Q: A phenylalanine on a helix of this phage protein lies amid the site a nanobody is meant to cover. What surrounds it?

The target sequence is: MNDQQIEKEIAANGKTAARVTPEHIASIIASEHYFTAADGARFAHVQRSETYSVKIPDQPDELELLTFCVLVLKNGFTVTGESACASPENFDEEIGRKIARQNAVNKIWMLEGYLLKQKLSEQ

The starting nanobody is: QVQLQESGGGLVQAGGSLRLSCVASGRISSTAMTVWFRQAPGKERKFVAAILGNIIGYAESVKGRFTISRDNAKNTVHLQMNSLKPEDTAVYYCHSYDSKTKGDYWGKGTQVTVSS

Computed backbone of the complex, before any changes:
């Protein structure tokens, strides 16, 4: 069951007290950034180096299997999510990005939930 | 197999502009890193600009003057070069690395000459 199906059930049952919604979460994301650990290492290497090589000698192949998502929120706060693939044969760029994104979004849910609870406690 | 082809080089006076293009002949992942390098006569190749998704980096010497961008529909990465100086004279190469296939692709280069 996805977040939209849950929201429809909540509204249909008349449970509309203050809460964090998927629409709110989506509305506060300003930008999304994706890269593998290997891509990040090569980018950093190229920017720091006077040489032109994008390859780092002896870079572990495992870095190619770790996908990062960085979400920048509209207030400037950042959250990350990661997805690690166990073997090269099962690596899928699109799936890795989706999992990494969901893991980052889960952190936003926790942050917004805490903020809402704090706000309600001040009433 | 991916092949890269640069275009847009030429002769331009100082203060002028050029737009370089790097066209890929095959599918490149949306998360592939594309880098522009340049090599002046008798010098080593040096980093100019890179793009990885929507993450962009520039060498300090070109910040504010050069803009890198990507057109995914055309498999093309562009380098807009403004306020060109004689020290920008070099052969410009595009490079793309496909982490999925371990493919390491280079273009043959395009000459940029900036006269004073």
């Amino acid at each position: 069951m996805n977040d939209q199906q849950i929201e429809k059930e909540i509204a249909a049952n008349g449970k509309t007290a203050a809460r964090v919604t998927p629409e709110h979460i989506a509305s506060i994301i300003a930008s999304e950034h994706y890269f593998t650990a290997a891509d990040g290492a090569r980018f950093a290497h190229v920017q720091r180096s006077e040489t032109y090589s994008v390859k780092i000698p002896d870079q572990p192949d495992e870095l190619e299997l770790l996908t990062f998502c960085v979400l920048v929120l509209k207030n400037g706060f950042t959250v990350t999510g990661e997805s690690a693939c166990a073997s090269p044969e099962n690596f899928d760029e699109e799936i890795g990005r989706k999992i990494a994104r969901q893991n980052a979004v889960n952190k936003i849910w926790m942050l917004e939930g805490y903020l809402l609870k704090q706000k309600l406690s001040e009433q | 197999q991916v092949q890269l082809q640069e275009s847009g080089g030429g002769l331009v006076q100082a203060g002028g502009s050029l737009r370089l293009s790097c066209v890929a002949s095959g599918r490149i992942s949306s998360t592939a890193m594309t880098v522009w390098f340049r090599q002046a006569p008798g010098k080593e190749r040096k980093f100019v600009a890179a793009i990885l998704g929507n993450i962009i980096g520039y060498a300090e010497s070109v910040k504010g003057r050069f803009t890198i961008s990507r057109d995914n529909a055309k498999n093309t990465v562009h380098l807009q070069m403004n306020s060109l100086k004689p020290e920008d004279t070099a052969v410009y190469y595009c490079h793309s690395y496909d982490s999925k296939t371990k493919g390491d692709y280079w273009g043959k280069g395009t000459q940029v000459t900036v006269s004073s």

A: That is the target's Phe43, which shares a helical stretch with Arg42, Val46 and Gln47. Nearby are a strand bearing His33 and Phe35, a loop bearing Tyr52 and Val54, and a charged helical patch of Glu93, Glu94 and Arg97. Numbering runs sequentially along each chain, with no antibody scheme. All structures and binding outcomes here are computed estimates, and none has been measured.

Q: Each mutant is compared with the template, the best design so far. What does Y97D, in the nanobody's CDR3, do?

A: It is predicted to destabilize the complex. The binder's Tyr97 rests against the target's Arg42, and with aspartate the model finds no reliable arrangement. An opposite charge apparently cannot replace a broad ring lying along the arginine.

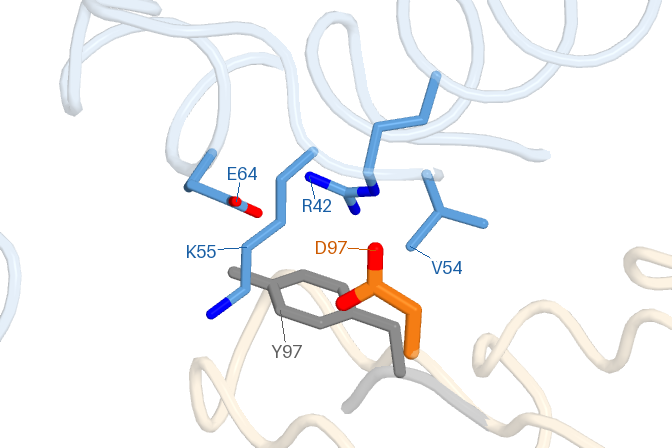
Y97D laid onto the template's pose near target Arg42, Val54, Lys55 and Glu64, with the old side chain gray, the new orange and target residues blue. Only one of the repeated predictions is pictured each time, with dashes for its possible hydrogen bonds; the description keeps to bonds found in a majority of the models.

Q: What about N54D+I56D, in CDR2?

A: Predicted binding is weaker. The binder's Asn54 hydrogen-bonds to the target's His33 and the backbone of Glu32, while its Ile56 grazes Phe43. The mutant's placement is uncertain. Aspartate lacks asparagine's hydrogen-bond donor, which may matter, but neither swap is tested alone.

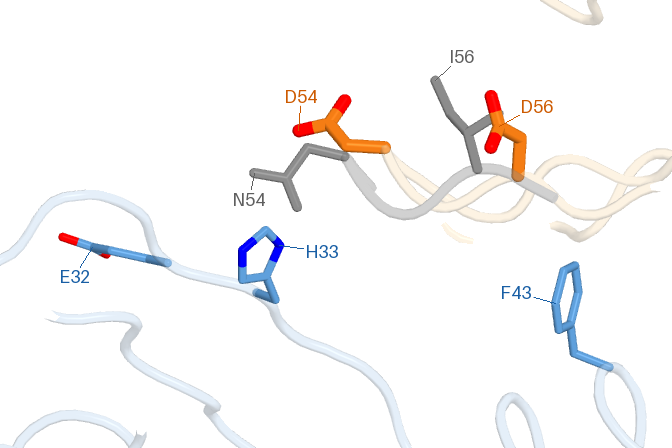
N54D+I56D beside target Glu32, His33 and Phe43.

Q: And G57H, further along CDR2?

A: That is a large predicted loss. The binder's Gly57 only brushes the target's Phe43 and Gln47, and the histidine mutant has no dependable pose. A rigid ring may be hard to fit where there was no side chain.

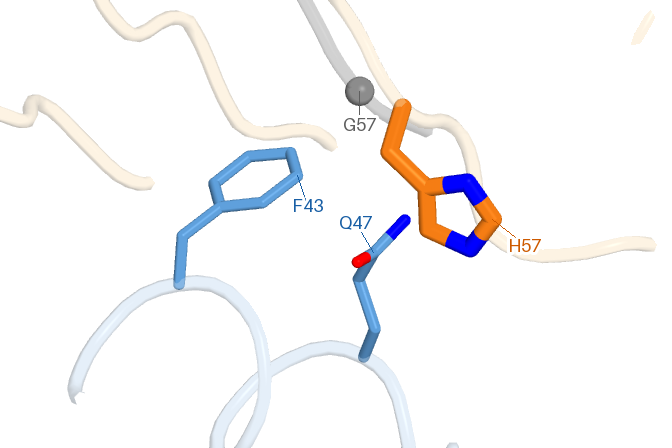
G57H next to target Phe43 and Gln47.

Q: How does L52G+Y97K fare, changing CDR2 and CDR3 together?

A: It is much less likely to bind, by the model, which cannot place it with confidence. Glycine removes the leucine that leans on the target's Asp39 and Phe43, and lysine replaces the ring beside Arg42 with a like charge. Either could be responsible.

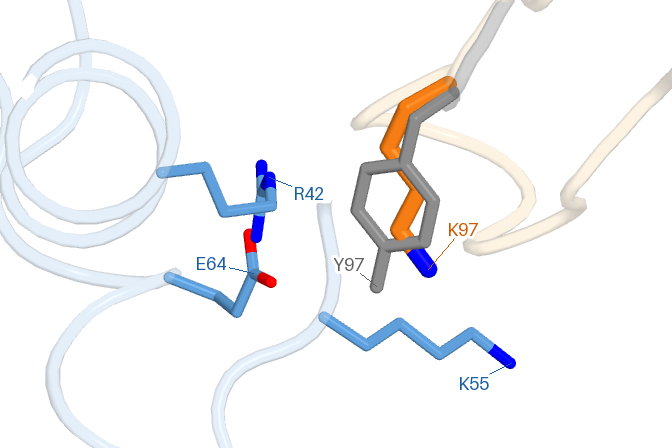
Y97K laid onto the template's pose, with target Arg42, Lys55 and Glu64.

Q: Suppose position 97 stays neutral, with Y97Q?

A: The swap is computed to be unfavorable, and again no clear pose emerges. Glutamine carries no charge, so the likelier problem is the loss of tyrosine's flat face against the target's Arg42.

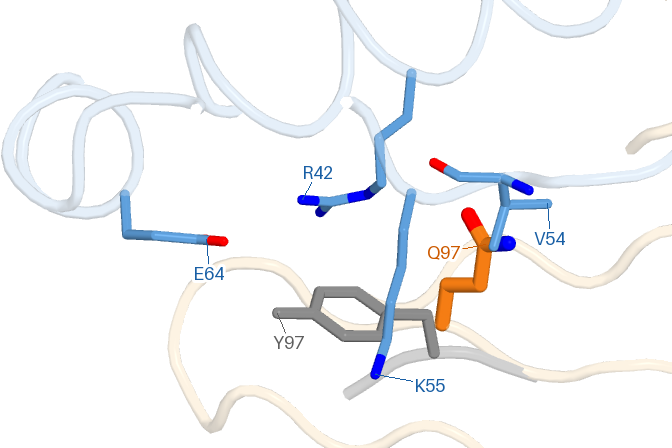
Y97Q laid onto the template's pose, among target Arg42, Val54, Lys55 and Glu64.

Q: What happens with H95D, at the base of CDR3?

A: It is predicted to stabilize the complex, and this mutant becomes the template. His95 sat against the target's Val54, whereas Asp95 forms a salt bridge with Arg42 and a hydrogen bond to Tyr52. A short carboxylate seems well placed for these polar partners, and the ring at 97 is still present.

The surroundings shift too. The binder's Val35 now meets Tyr52, its Glu44 meets Thr51, and its Tyr58 backbone hydrogen-bonds to Gln47. Its Arg45 stops packing against Tyr52, and its Asp104 loses a salt bridge to Lys55.

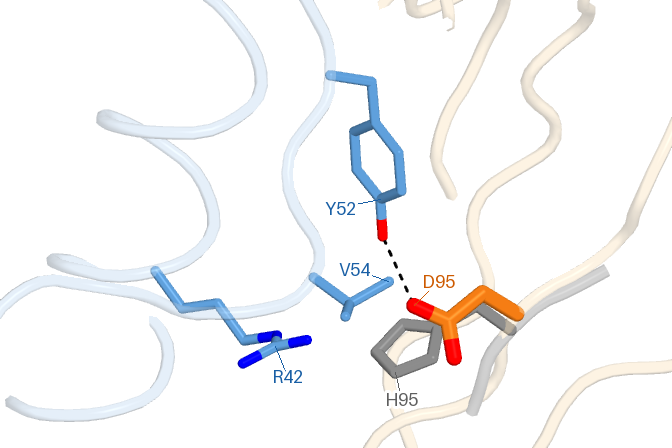
H95D with target Arg42, Tyr52 and Val54.

Q: On that template, what does G57Q do in CDR2?

A: Predicted binding is far weaker. Where glycine hardly reached the target, glutamine lies against Phe43 and Gln47 and hydrogen-bonds to the latter. Elsewhere the binder's Val35 moves from Tyr52 to Val54 and its Asp104 bonds to Ser53, but its Arg45 loses a backbone hydrogen bond with Tyr52 and its Asn54 lets go of His33. The new local contacts may come at the price of a shifted fit.

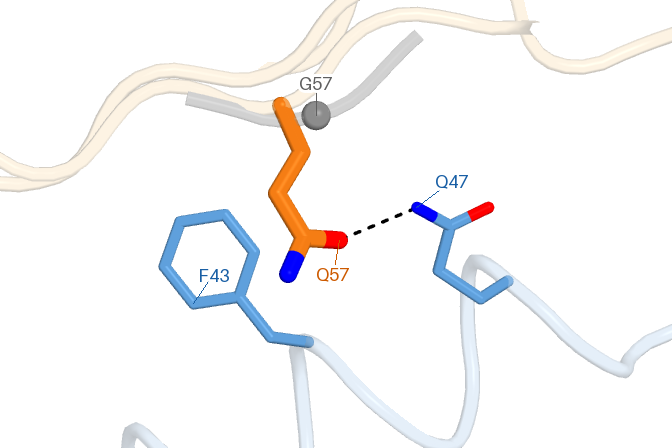
G57Q beside target Phe43 and Gln47.

Q: And A50F, at the start of CDR2?

A: It is predicted to destabilize the complex severely, leaving no trustworthy pose. The binder's Ala50 already touches the target's Phe43, so a phenyl ring probably crowds a space that a methyl group fills.

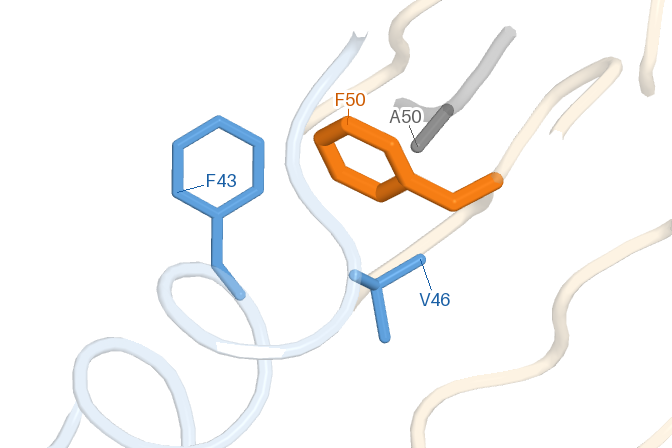
A50F near target Phe43 and Val46.

Q: What of M33I, in CDR1?

A: This is a predicted loss. The binder's Met33 spans the target's Arg42, Phe43 and Val46, while isoleucine reaches only Phe43, and the bond from the binder's Tyr58 backbone to Gln47 also disappears. Both residues are hydrophobic, so methionine's length and flexibility seem to be what count.

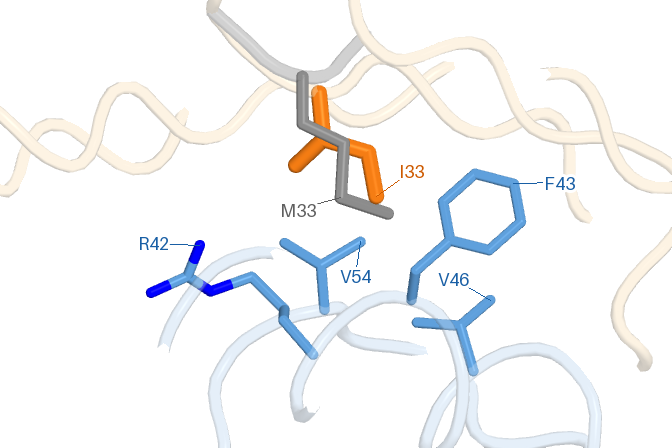
M33I with target Arg42, Phe43, Val46 and Val54.

Q: How about V35R, two positions along?

A: It is computed to be highly unfavorable. The binder's Val35 nestles against the target's Val46 and Tyr52, and with arginine the model cannot settle on a pose. A long, charged side chain likely suits this snug nonpolar spot poorly.

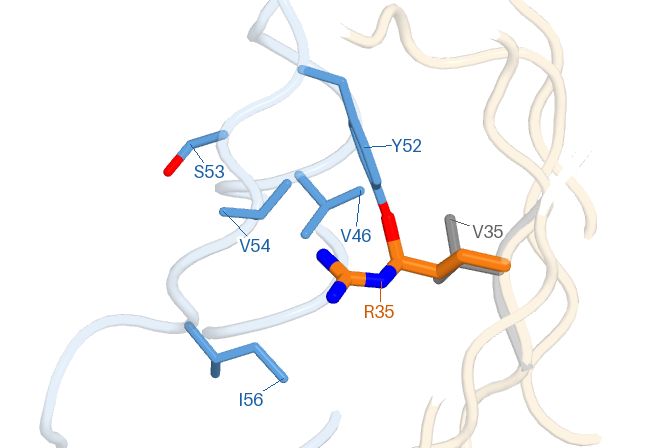
V35R among target Val46, Tyr52, Ser53, Val54 and Ile56.

Q: Back in CDR3, what does Y97W do?

A: Predicted binding is essentially unchanged, so the template stays. Tryptophan lies against the target's Arg42 as tyrosine does. That suggests an aromatic face is the useful feature, and that the hydroxyl is dispensable.

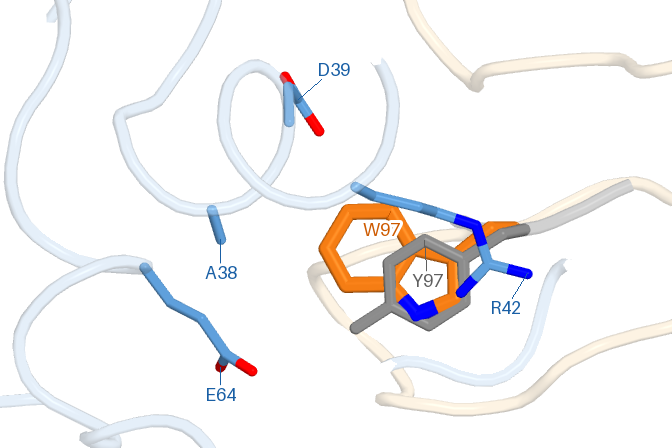
Y97W near target Ala38, Asp39, Arg42 and Glu64.

Q: And Y97E?

A: That mutant is far less likely to bind, by the model, and its position on the target is unresolved. Glutamate could in principle pair with Arg42, but like the other non-aromatic residues tried here, it seems unable to stand in for the ring.

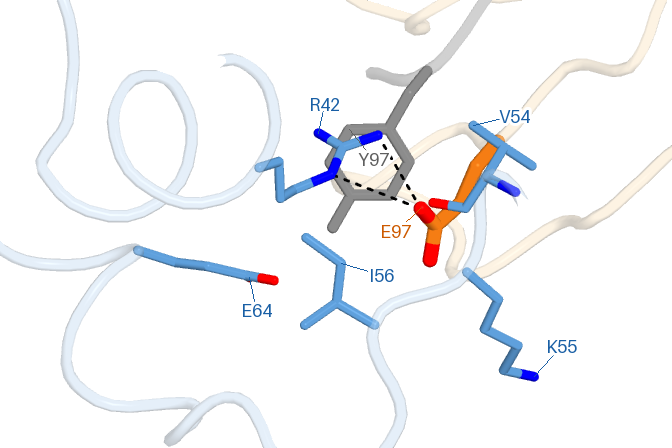
Y97E with target Arg42, Val54, Lys55, Ile56 and Glu64.

Q: What comes of Y58F, at the end of CDR2?

A: It is computed to be about neutral and is not carried forward. The binder's Tyr58 bonds to the target's Gln47 through its backbone, while Phe58 makes only glancing contact. Neither that bond nor the hydroxyl appears essential.

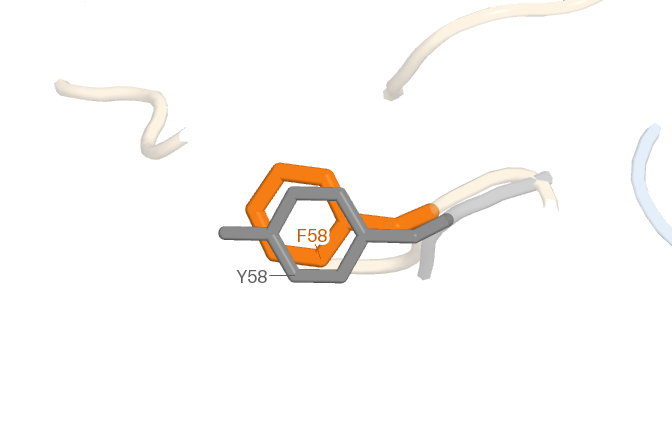
Y58F, with no target residue near enough to be drawn.

Q: And the combination V35K+Y58F?

A: It brings a large predicted loss, with no credible pose. Since Y58F alone makes little difference, the lysine is the probable cause. Like arginine, it puts length and charge where valine fitted against the target's Val46 and Tyr52.

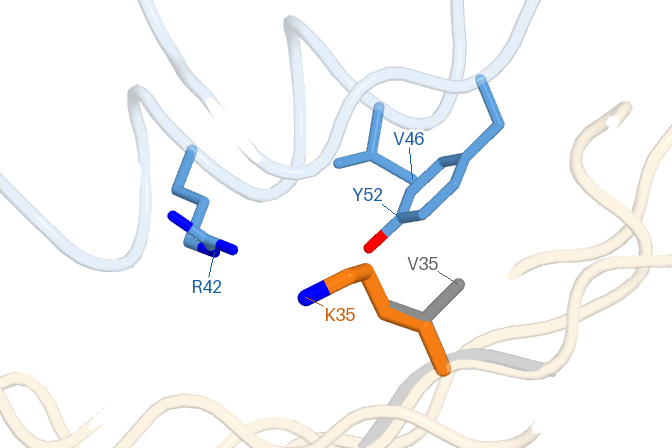
V35K laid onto the template's pose, near target Arg42, Val46 and Tyr52.

Q: What does G53E do, in the middle of CDR2?

A: Predicted binding is stronger, and this is the new template. The binder's Gly53 had no lasting contact, whereas glutamate reaches the target's Arg97 and forms a salt bridge. That pairing apparently outweighs the nearby negative charge of the target's Glu93, along with the loss of the binder's Tyr58 bond to Gln47 and of a salt bridge from its Asp104 to Arg42.

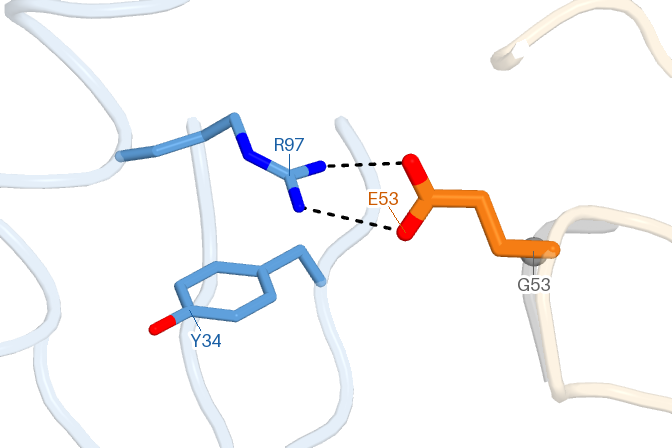
G53E with target Tyr34 and Arg97.

Q: How does I55V, in the same loop, compare?

A: It is predicted to destabilize the complex greatly. The binder's Ile55 fits against the target's His33, Phe35 and Phe43, but valine only skims Phe43. Being one carbon shorter seems enough to leave this aromatic cluster unfilled.

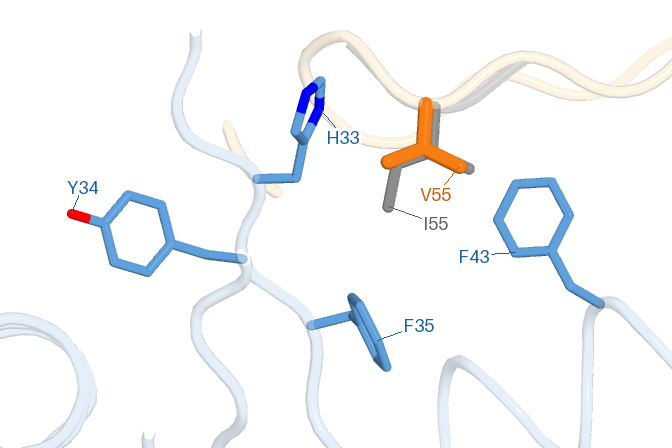
I55V beside target His33, Tyr34, Phe35 and Phe43.

Q: And I55L, which keeps the size?

A: Predicted binding is much weaker here too. Leucine holds on to the target's Phe43 but misses His33 and Phe35, and the binder's Lys46 loses its hydrogen bond to the Glu50 backbone. With valine, this suggests the site needs both isoleucine's size and its branching pattern.

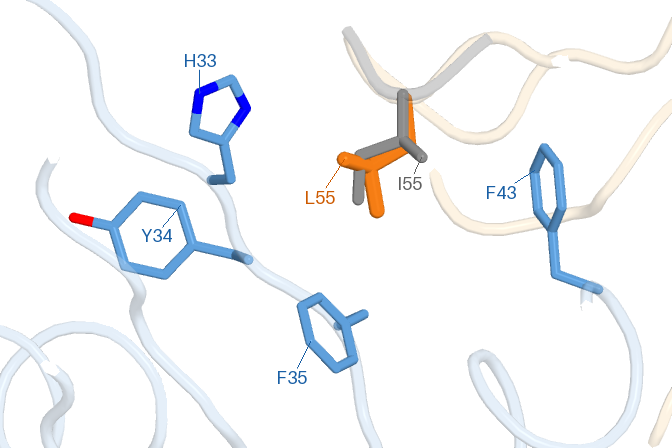
I55L beside target His33, Tyr34, Phe35 and Phe43.

Q: What about I28L+S30R, in CDR1?

A: The pair is a predicted gain and becomes the template. Neither original residue had steady contact with the target, and Leu28 still has none. Arg30, however, forms salt bridges with the target's Glu93 and Glu94, despite lying near its Arg97. The binder's Tyr58 also regains its bond to Gln47, and its Tyr97 now touches Val54. Arginine reaching the acidic patch is the plausible explanation, though the swaps are not tested separately.

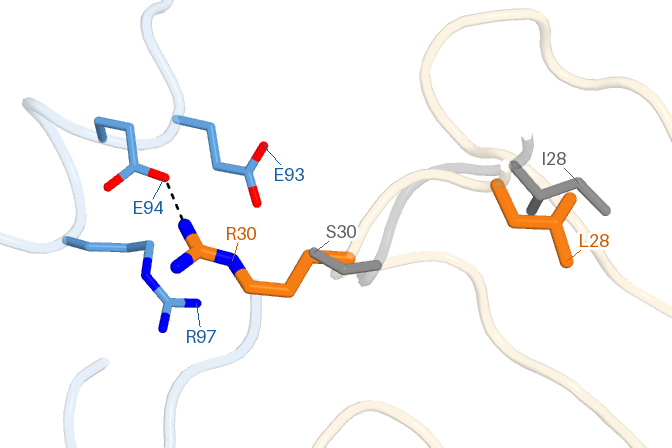
I28L+S30R with target Glu93, Glu94 and Arg97.

Q: And G57Q+K100T, in CDR2 and CDR3?

A: The model sees no real change, so the template stands. Gln57 again touches the target's Phe43 and bonds to Gln47, while Thr100 gives up lysine's salt bridge with Glu93. The binder's Met33 and Val35 gain contact with Val54, and its Phe37 with Val46, but Val35 leaves Tyr52 and Glu44 leaves Thr51. The contacts do not explain why G57Q is tolerated now, and both the template and the accompanying swap differ from before.

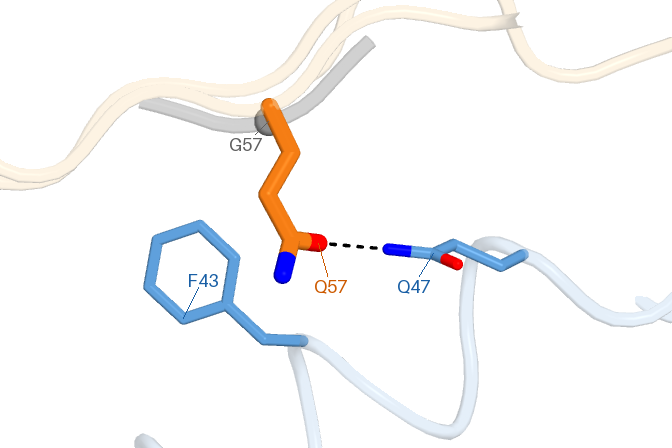
G57Q with target Phe43 and Gln47.

Q: Which design comes out best overall?

A: The one carrying I28L+S30R+G53E+H95D. Its predicted binding is far stronger than the starting nanobody's, although the modelled interface is only moderately confident. In it, Asp95 packs against and hydrogen-bonds to the target's Tyr52, and its earlier salt bridge to Arg42 is no longer seen.

Its sequence is: QVQLQESGGGLVQAGGSLRLSCVASGRLSRTAMTVWFRQAPGKERKFVAAILENIIGYAESVKGRFTISRDNAKNTVHLQMNSLKPEDTAVYYCDSYDSKTKGDYWGKGTQVTVSS

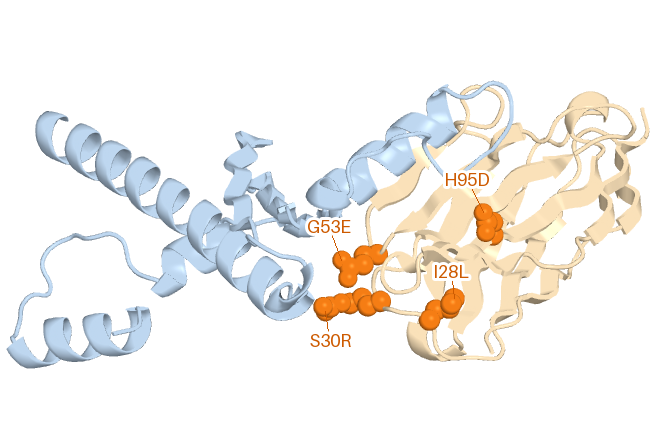
The whole final complex, with the target pale blue, the binder pale orange and side chains that differ from the start as orange spheres.

Q: So what does this target want from a binder?

A: The predictions favor a closely fitted nonpolar core around the target's Phe43. On the binder, that means a long, flexible Met33, a small Ala50 and specifically isoleucine at 55, with Leu52 alongside. Compact Val35 and the framework's Phe37 meet the target's Tyr52, Phe47 covers Val46 and Gln47, and position 97 needs an aromatic ring against Arg42.

Around that core, the predictions favor polar side chains with partners in reach: Asp95 at the target's Tyr52, Glu53 at its Arg97, Arg30 at its Glu93 and Glu94, and the original Asn54 at its His33. They disfavor bulk at binder position 50, long positive residues at 35, non-aromatic residues at 97, and even conservative swaps at 33 and 55. Glycine remains the safest choice at 57, where added contacts bring no predicted gain.